Engineer: This site on a polyketide cyclase/dehydrase/lipid transport protein from Chitinophagaceae mixes aromatic and aliphatic side chains with polar and charged ones. How can a nanobody cover the greasy parts while satisfying the polar groups?

The target sequence is: MYRIFLMLMLFTGAKVNAQMTAAQKFHWDADTAAVFSVKSLPVWDLIKETGKWNEISNGYVQSVTVMGDHPNQTRVVKFADGKERKDLVAQYQPEYKMIVLKLAAPLPAGIKEGVMAFYVTNKEAGGSELRITIVVKGEDVPKAALVEELKQEAAAYLKGVSARVSGK

The starting nanobody is: QVQLQESGGGLVQAGGSLRLSCAASGTIGDDFIMGWYRQAPGKQREWVAGIMFYGDKRYADFVKGRFTISRDNAKNTVFLQMNSLKPEDTAVYYCNRREFGGDDDDTPWGKGTQVTVSS

The predicted pose of the binder on its target:
Amino acid sequence: MYRIFLMLMLFTGAKVNAQMTAAQKFHWDADTAAVFSVKSLPVWDLIKETGKWNEISNGYVQSVTVMGDHPNQTRVVKFADGKERKDLVAQYQPEYKMIVLKLAAPLPAGIKEGVMAFYVTNKEAGGSELRITIVVKGEDVPKAALVEELKQEAAAYLKGVSARVSGK
Amino acid sequence: QVQLQESGGGLVQAGGSLRLSCAASGTIGDDFIMGWYRQAPGKQREWVAGIMFYGDKRYADFVKGRFTISRDNAKNTVFLQMNSLKPEDTAVYYCNRREFGGDDDDTPWGKGTQVTVSS
Repeated sequence: MYRIFLMLMLFTGAKVNAQMTAAQKFHWDADTAAVFSVKSLPVWDLIKETGKWNEISNGYVQSVTVMGDHPNQTRVVKFADGKERKDLVAQYQPEYKMIVLKLAAPLPAGIKEGVMAFYVTNKEAGGSELRITIVVKGEDVPKAALVEELKQEAAAYLKGVSARVSGK
Repeated sequence: QVQLQESGGGLVQAGGSLRLSCAASGTIGDDFIMGWYRQAPGKQREWVAGIMFYGDKRYADFVKGRFTISRDNAKNTVFLQMNSLKPEDTAVYYCNRREFGGDDDDTPWGKGTQVTVSS
């Protein structure tokens, strides 16, 4: 009477492996965040000004020059070490408190795409979170180098935003 | 190319309820933002509600707790439960899919579903 249960266990292993492989295609190359005691709006008010990110970079960014308005605003970012990078504000979604940056041409050698996404959330326990995700497509060595560079930039923004919302 | 089809609209009296559905021809899983928008005659399309990865839900201020967004990833379907409907909610309602971290410009719009709220 109680032997119907044994036949269902044979199929789960193969499905799990296939699902994990498909999910790995959509994983971020880096995913980092900071948590704040303030609600999301003060954090959004800092990052929504895409031309003022030198002010939230803990000294990592020297200046940002913007061209155009949303959508399709472009930027030239000058870093404290003297390097420059062009990027595109590919998504500007105030309703979601979200900004997506794509690196603009010319891209580093061996790189096909670089994306940084910035996303602010209220937390249920109180406070807020700024999350930064990174996706890079390219050849393995230049990809790894760019991921590390973008992680350093992201960490600088998290520190800079933390400092700014602490004084509020 | 993902296609979106909205349904569940209709005529309802003020104070009534409707449940809108959005069937997608492809995945709406964790990498996608699903949103509801509406457009009344002579007005711009406006955002109503959205659901992001990790179940993060957002609502326009005019919703004031009356609507609830949800999704069923296994069925590739997004819902909008609309309660306490008012005549000013009369519009064509559209769903939208955007890839988080991607380019929004290529996201198609469906035909929408008409919601009409009478006094």

Analyst: Every structure and outcome here is computed, not measured. Numbering is sequential along each chain, with no antibody scheme. At the start, binder I33, W47, M52, F53 and F100 cover a patch that includes target Y96, M98 and Y119, while CDR3 hydrogen-bonds to target Q91 and Q93.

Engineer: What does Y54R do in CDR2?

Analyst: It ranks far better than the start and is carried forward. The tyrosine has no stable contact, whereas arginine lies against target W28, hydrogen-bonds to Y119 and forms a salt bridge with the target's D31. Its long, charged side chain probably gains enough to offset the nearby positive charge of target R131.

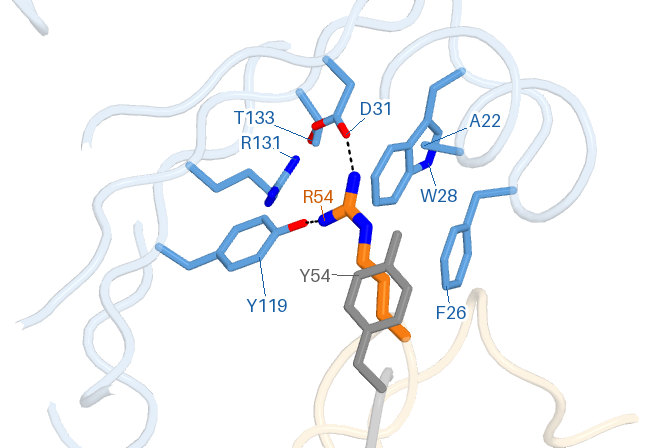
Y54R near target W28, D31, Y119 and R131, with the old side chain gray, the new one orange and target residues blue. Throughout, dashed lines are the polar contacts of just the one model drawn; the discussion ignores those that don't recur across predictions.

Engineer: And G102E, in CDR3?

Analyst: This variant scores below the best design so far. The backbone hydrogen bond to target Q91 survives, but glutamate adds no contact of its own. Binder Y37 gains a bond to target E95, while binder D104 loses one to Q93.

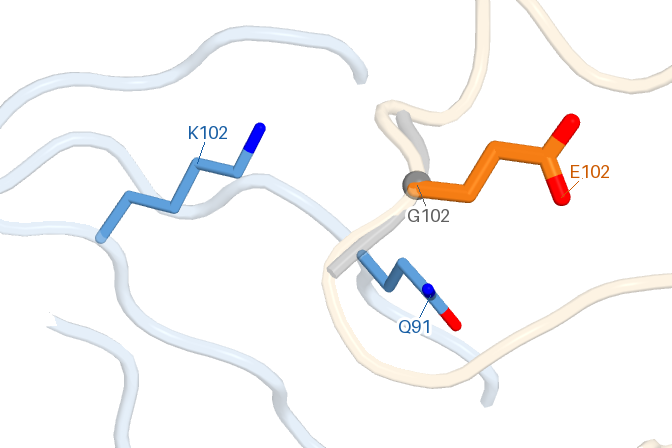
G102E beside target Q91 and K102.

Engineer: What about a smaller side chain, G102S?

Analyst: Predicted affinity is lower. Serine also keeps the bond to target Q91, but binder D104 loses its bonds to the backbone of target A90 and Y92. The loop may need a shape that glycine adopts most easily.

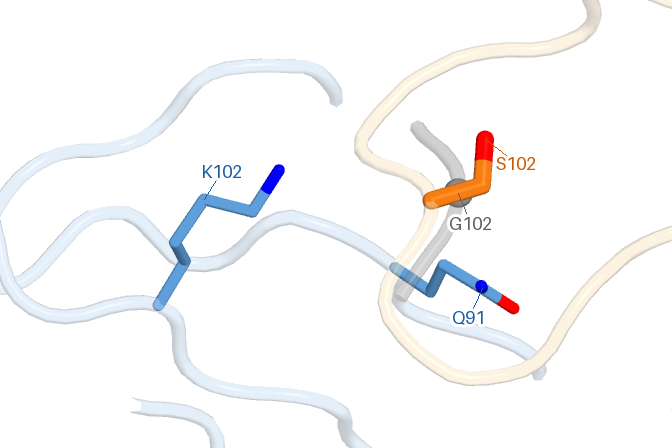
G102S with target Q91 and K102.

Engineer: How does F53L fare in CDR2?

Analyst: It ranks worse. Phenylalanine touches target M98 and Y119, but leucine reaches only Y119, suggesting that the ring's breadth is needed to span them.

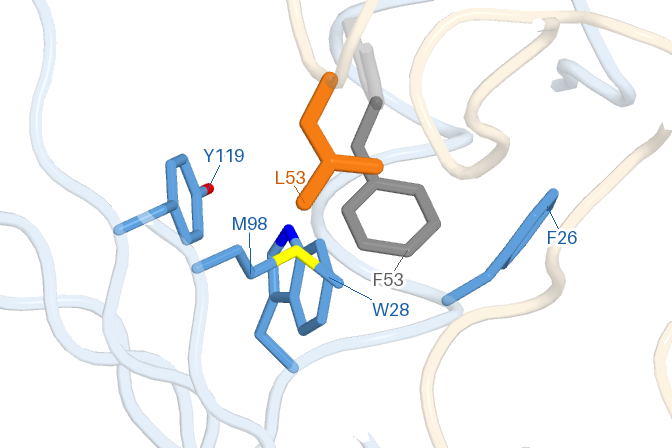
F53L near target F26, W28, M98 and Y119.

Engineer: Back in CDR3, what happens with G102L?

Analyst: It is predicted to bind far worse. Leucine keeps the backbone bond to target Q91 and reaches V135, but the binder shifts, and its R54 and R58 lose hydrogen bonds to target Y119 and T121. The new hydrophobic contact seems to come at CDR2's expense.

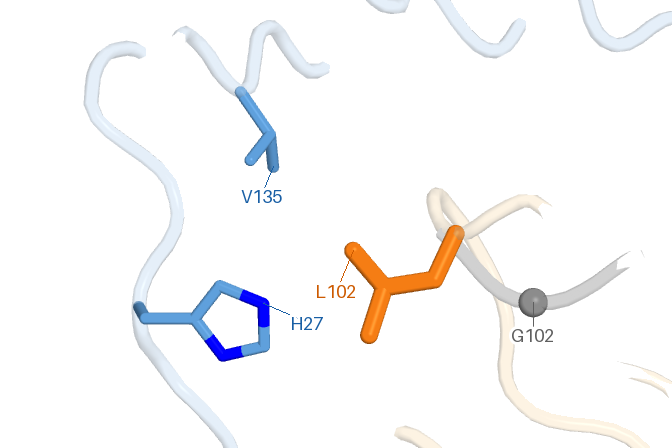
G102L near target H27 and V135, with the old binder laid onto the new pose.

Engineer: And G102P?

Analyst: That scores far below the best design so far. Proline rests on target V115 and V135, but the backbone bond to Q91 disappears. The binder moves, and its R54 loses the salt bridge. Proline's rigidity and missing backbone NH are plausible causes.

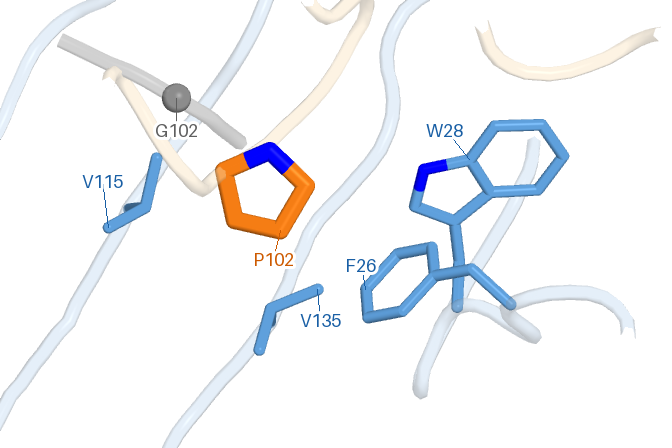
G102P near target F26, W28, V115 and V135, with the old binder laid onto the new pose.

Engineer: What does M52F do in CDR2?

Analyst: It ranks far worse. Both side chains touch target Y96 and Y119, but binder F53 now loses target M98, and binder R58 its bond to T121. A rigid ring may displace neighbors that flexible methionine accommodates.

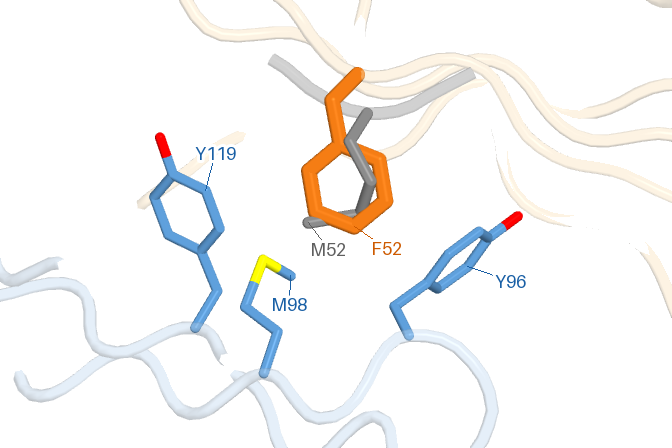
M52F beside target Y96, M98 and Y119.

Engineer: Suppose the CDR2 arginine changes, with R54L?

Analyst: Predicted affinity is far lower. Leucine holds no lasting contact, giving up the interactions with target W28, D31 and Y119. It lacks arginine's reach and polar tip, which probably explains the loss.

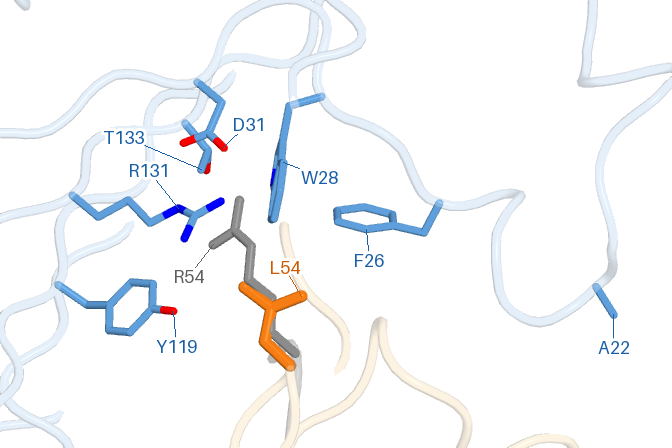
R54L among target W28, D31, Y119 and R131.

Engineer: How about D104S, in CDR3?

Analyst: The substitution is predicted to impair binding greatly. Aspartate sits against target Q91 and hydrogen-bonds to Q93 and the backbone of A90 and Y92. Serine only grazes this region, so a hydroxyl apparently cannot replace the carboxylate in anchoring the loop.

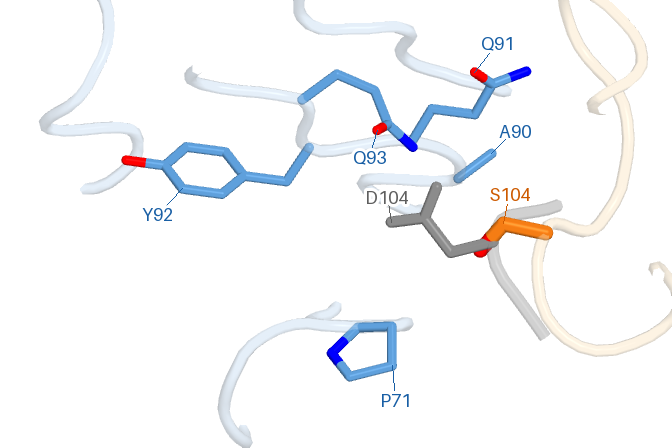
D104S near target P71, A90, Q91, Y92 and Q93.

Engineer: What comes of G35F, in CDR1?

Analyst: It ranks far worse. Glycine just brushes target Y96, and with phenylalanine the binder has no reliably predicted placement. There may be no room for a ring, though crowding is only an inference.

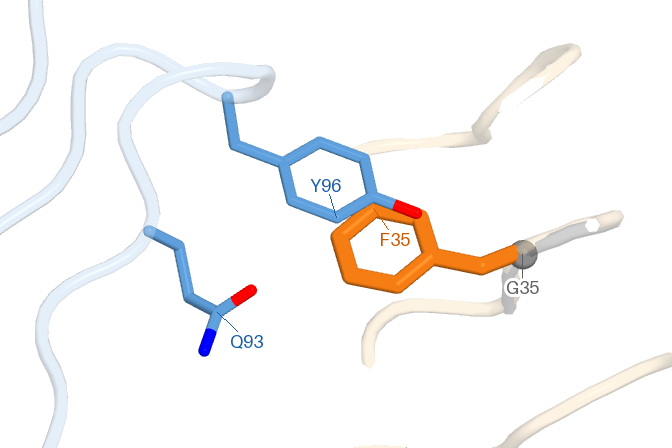
G35F near target Q93 and Y96, with the variant laid onto the earlier design's pose.

Engineer: And R98S, in CDR3?

Analyst: This variant is predicted to bind far worse. Arginine lies along target Q93 and hydrogen-bonds to it. With serine, how the binder docks becomes uncertain, hinting that the long side chain helps position it.

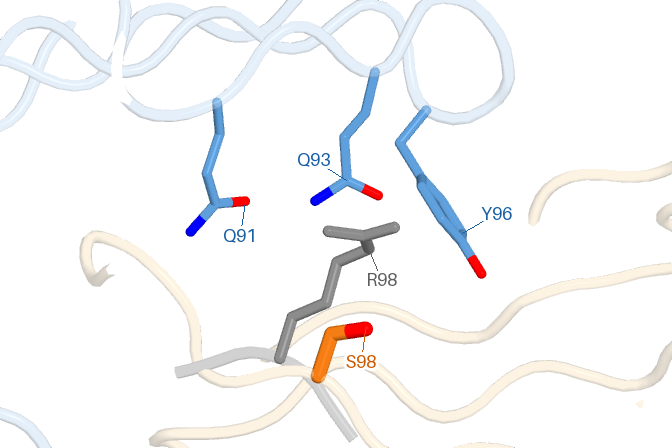
R98S near target Q91, Q93 and Y96.

Engineer: What about R54I in CDR2?

Analyst: It scores far below the best design so far. Isoleucine touches target Y119, but loses the hydrogen bond to it, the W28 contact and the salt bridge. As with tyrosine and leucine, hydrophobic surface seems a poor substitute for arginine.

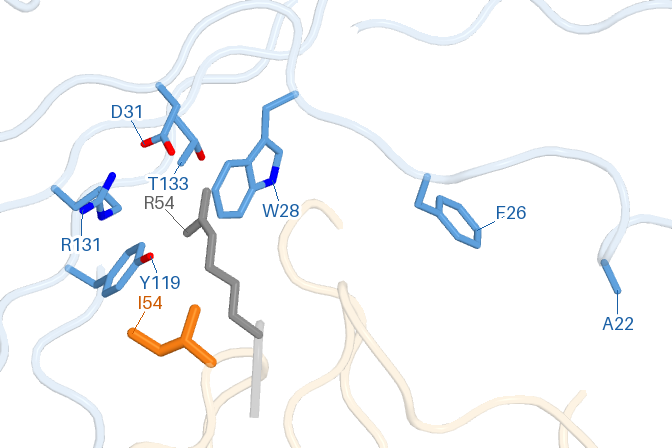
R54I among target W28, D31, Y119 and R131.

Engineer: What does D31E do in the binder's CDR1?

Analyst: It is predicted to improve binding, and joins Y54R in the best design so far. Either acid rests against target F26, and binder D105 gains contact with target P71. The extra methylene might suit the ring, but the contacts offer no clear explanation.

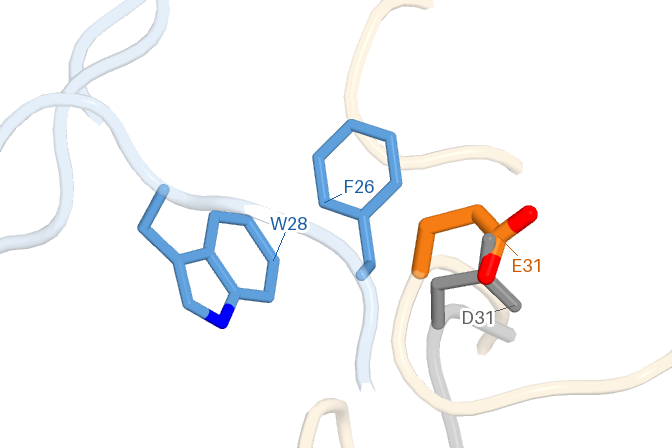
Binder D31E beside target F26 and W28.

Engineer: And D103N, in CDR3?

Analyst: It ranks better and is kept too. A salt bridge with target K102 becomes a hydrogen bond, and binder R54 gains packing against target Y119. A neutral amide may ease repulsion within this acidic loop while still engaging the lysine.

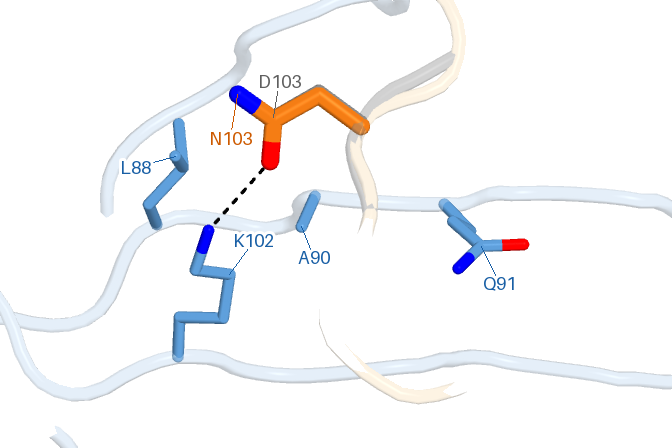
D103N near target L88, A90, Q91 and K102.

Engineer: With those in place, how does G102K fare next door?

Analyst: Predicted affinity is lower. The backbone still bonds to target Q91, and binder F100 trades target T133 for F26, but binder N103 loses target K102. Since every replacement tried here loses ground, glycine's size or flexibility probably matters more than charge.

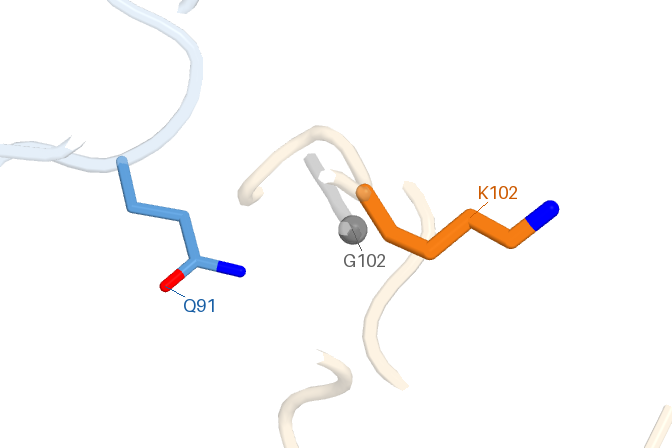
G102K beside target Q91.

Engineer: What does M52F do in this updated CDR2?

Analyst: It is predicted to bind worse than the best design so far. Like methionine, the ring touches target Y96, M98 and Y119. Binder R98 gains a bond to target Q91, but binder R54 loses packing against Y119 and R131, and binder R58 again loses T121. The cost appears to fall on the neighbors.

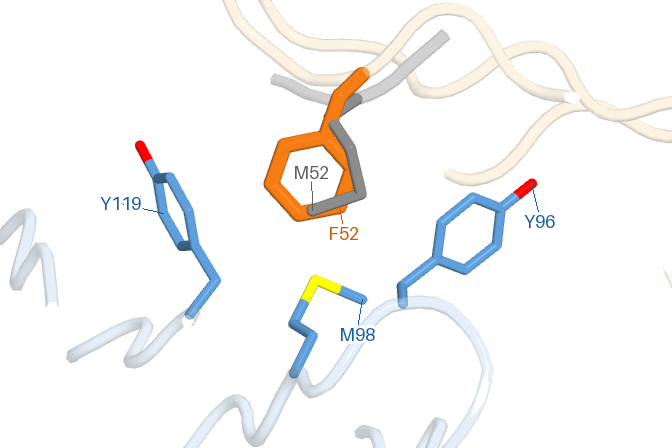
M52F with target Y96, M98 and Y119.

Engineer: Which design comes out best overall?

Analyst: The one with Y54R, D31E and D103N. It ranks far better than the start, and its interface is predicted with confidence.

Its sequence is: QVQLQESGGGLVQAGGSLRLSCAASGTIGDEFIMGWYRQAPGKQREWVAGIMFRGDKRYADFVKGRFTISRDNAKNTVFLQMNSLKPEDTAVYYCNRREFGGNDDDTPWGKGTQVTVSS

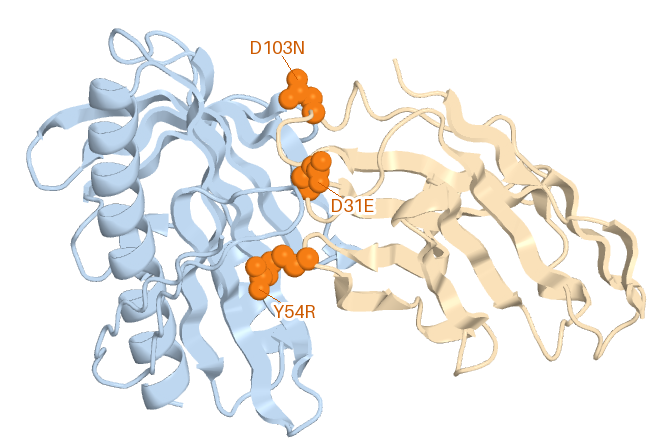
The final complex, with the target pale blue, the binder pale orange and side chains that differ from the start as orange spheres.

Engineer: So what does this target want from a binder?

Analyst: In CDR2, the predictions favor flexible M52 and aromatic F53 over target M98 and Y119, with R54 reaching target W28 and D31. In CDR3, they favor R98 and D104 to hold the strand around target Q91 and Q93, glycine between them at binder position 102, and neutral N103 facing target K102. Glutamate is preferred to aspartate at binder position 31. Binder I33, W47, R58 and F100 also carry the modelled interface, though no substitution tests them.

The predictions disfavor a ring at binder position 35 or 52, leucine at 53, aliphatic side chains at 54, serine at 98 or 104, and every replacement tried for G102, even those that add hydrophobic contact.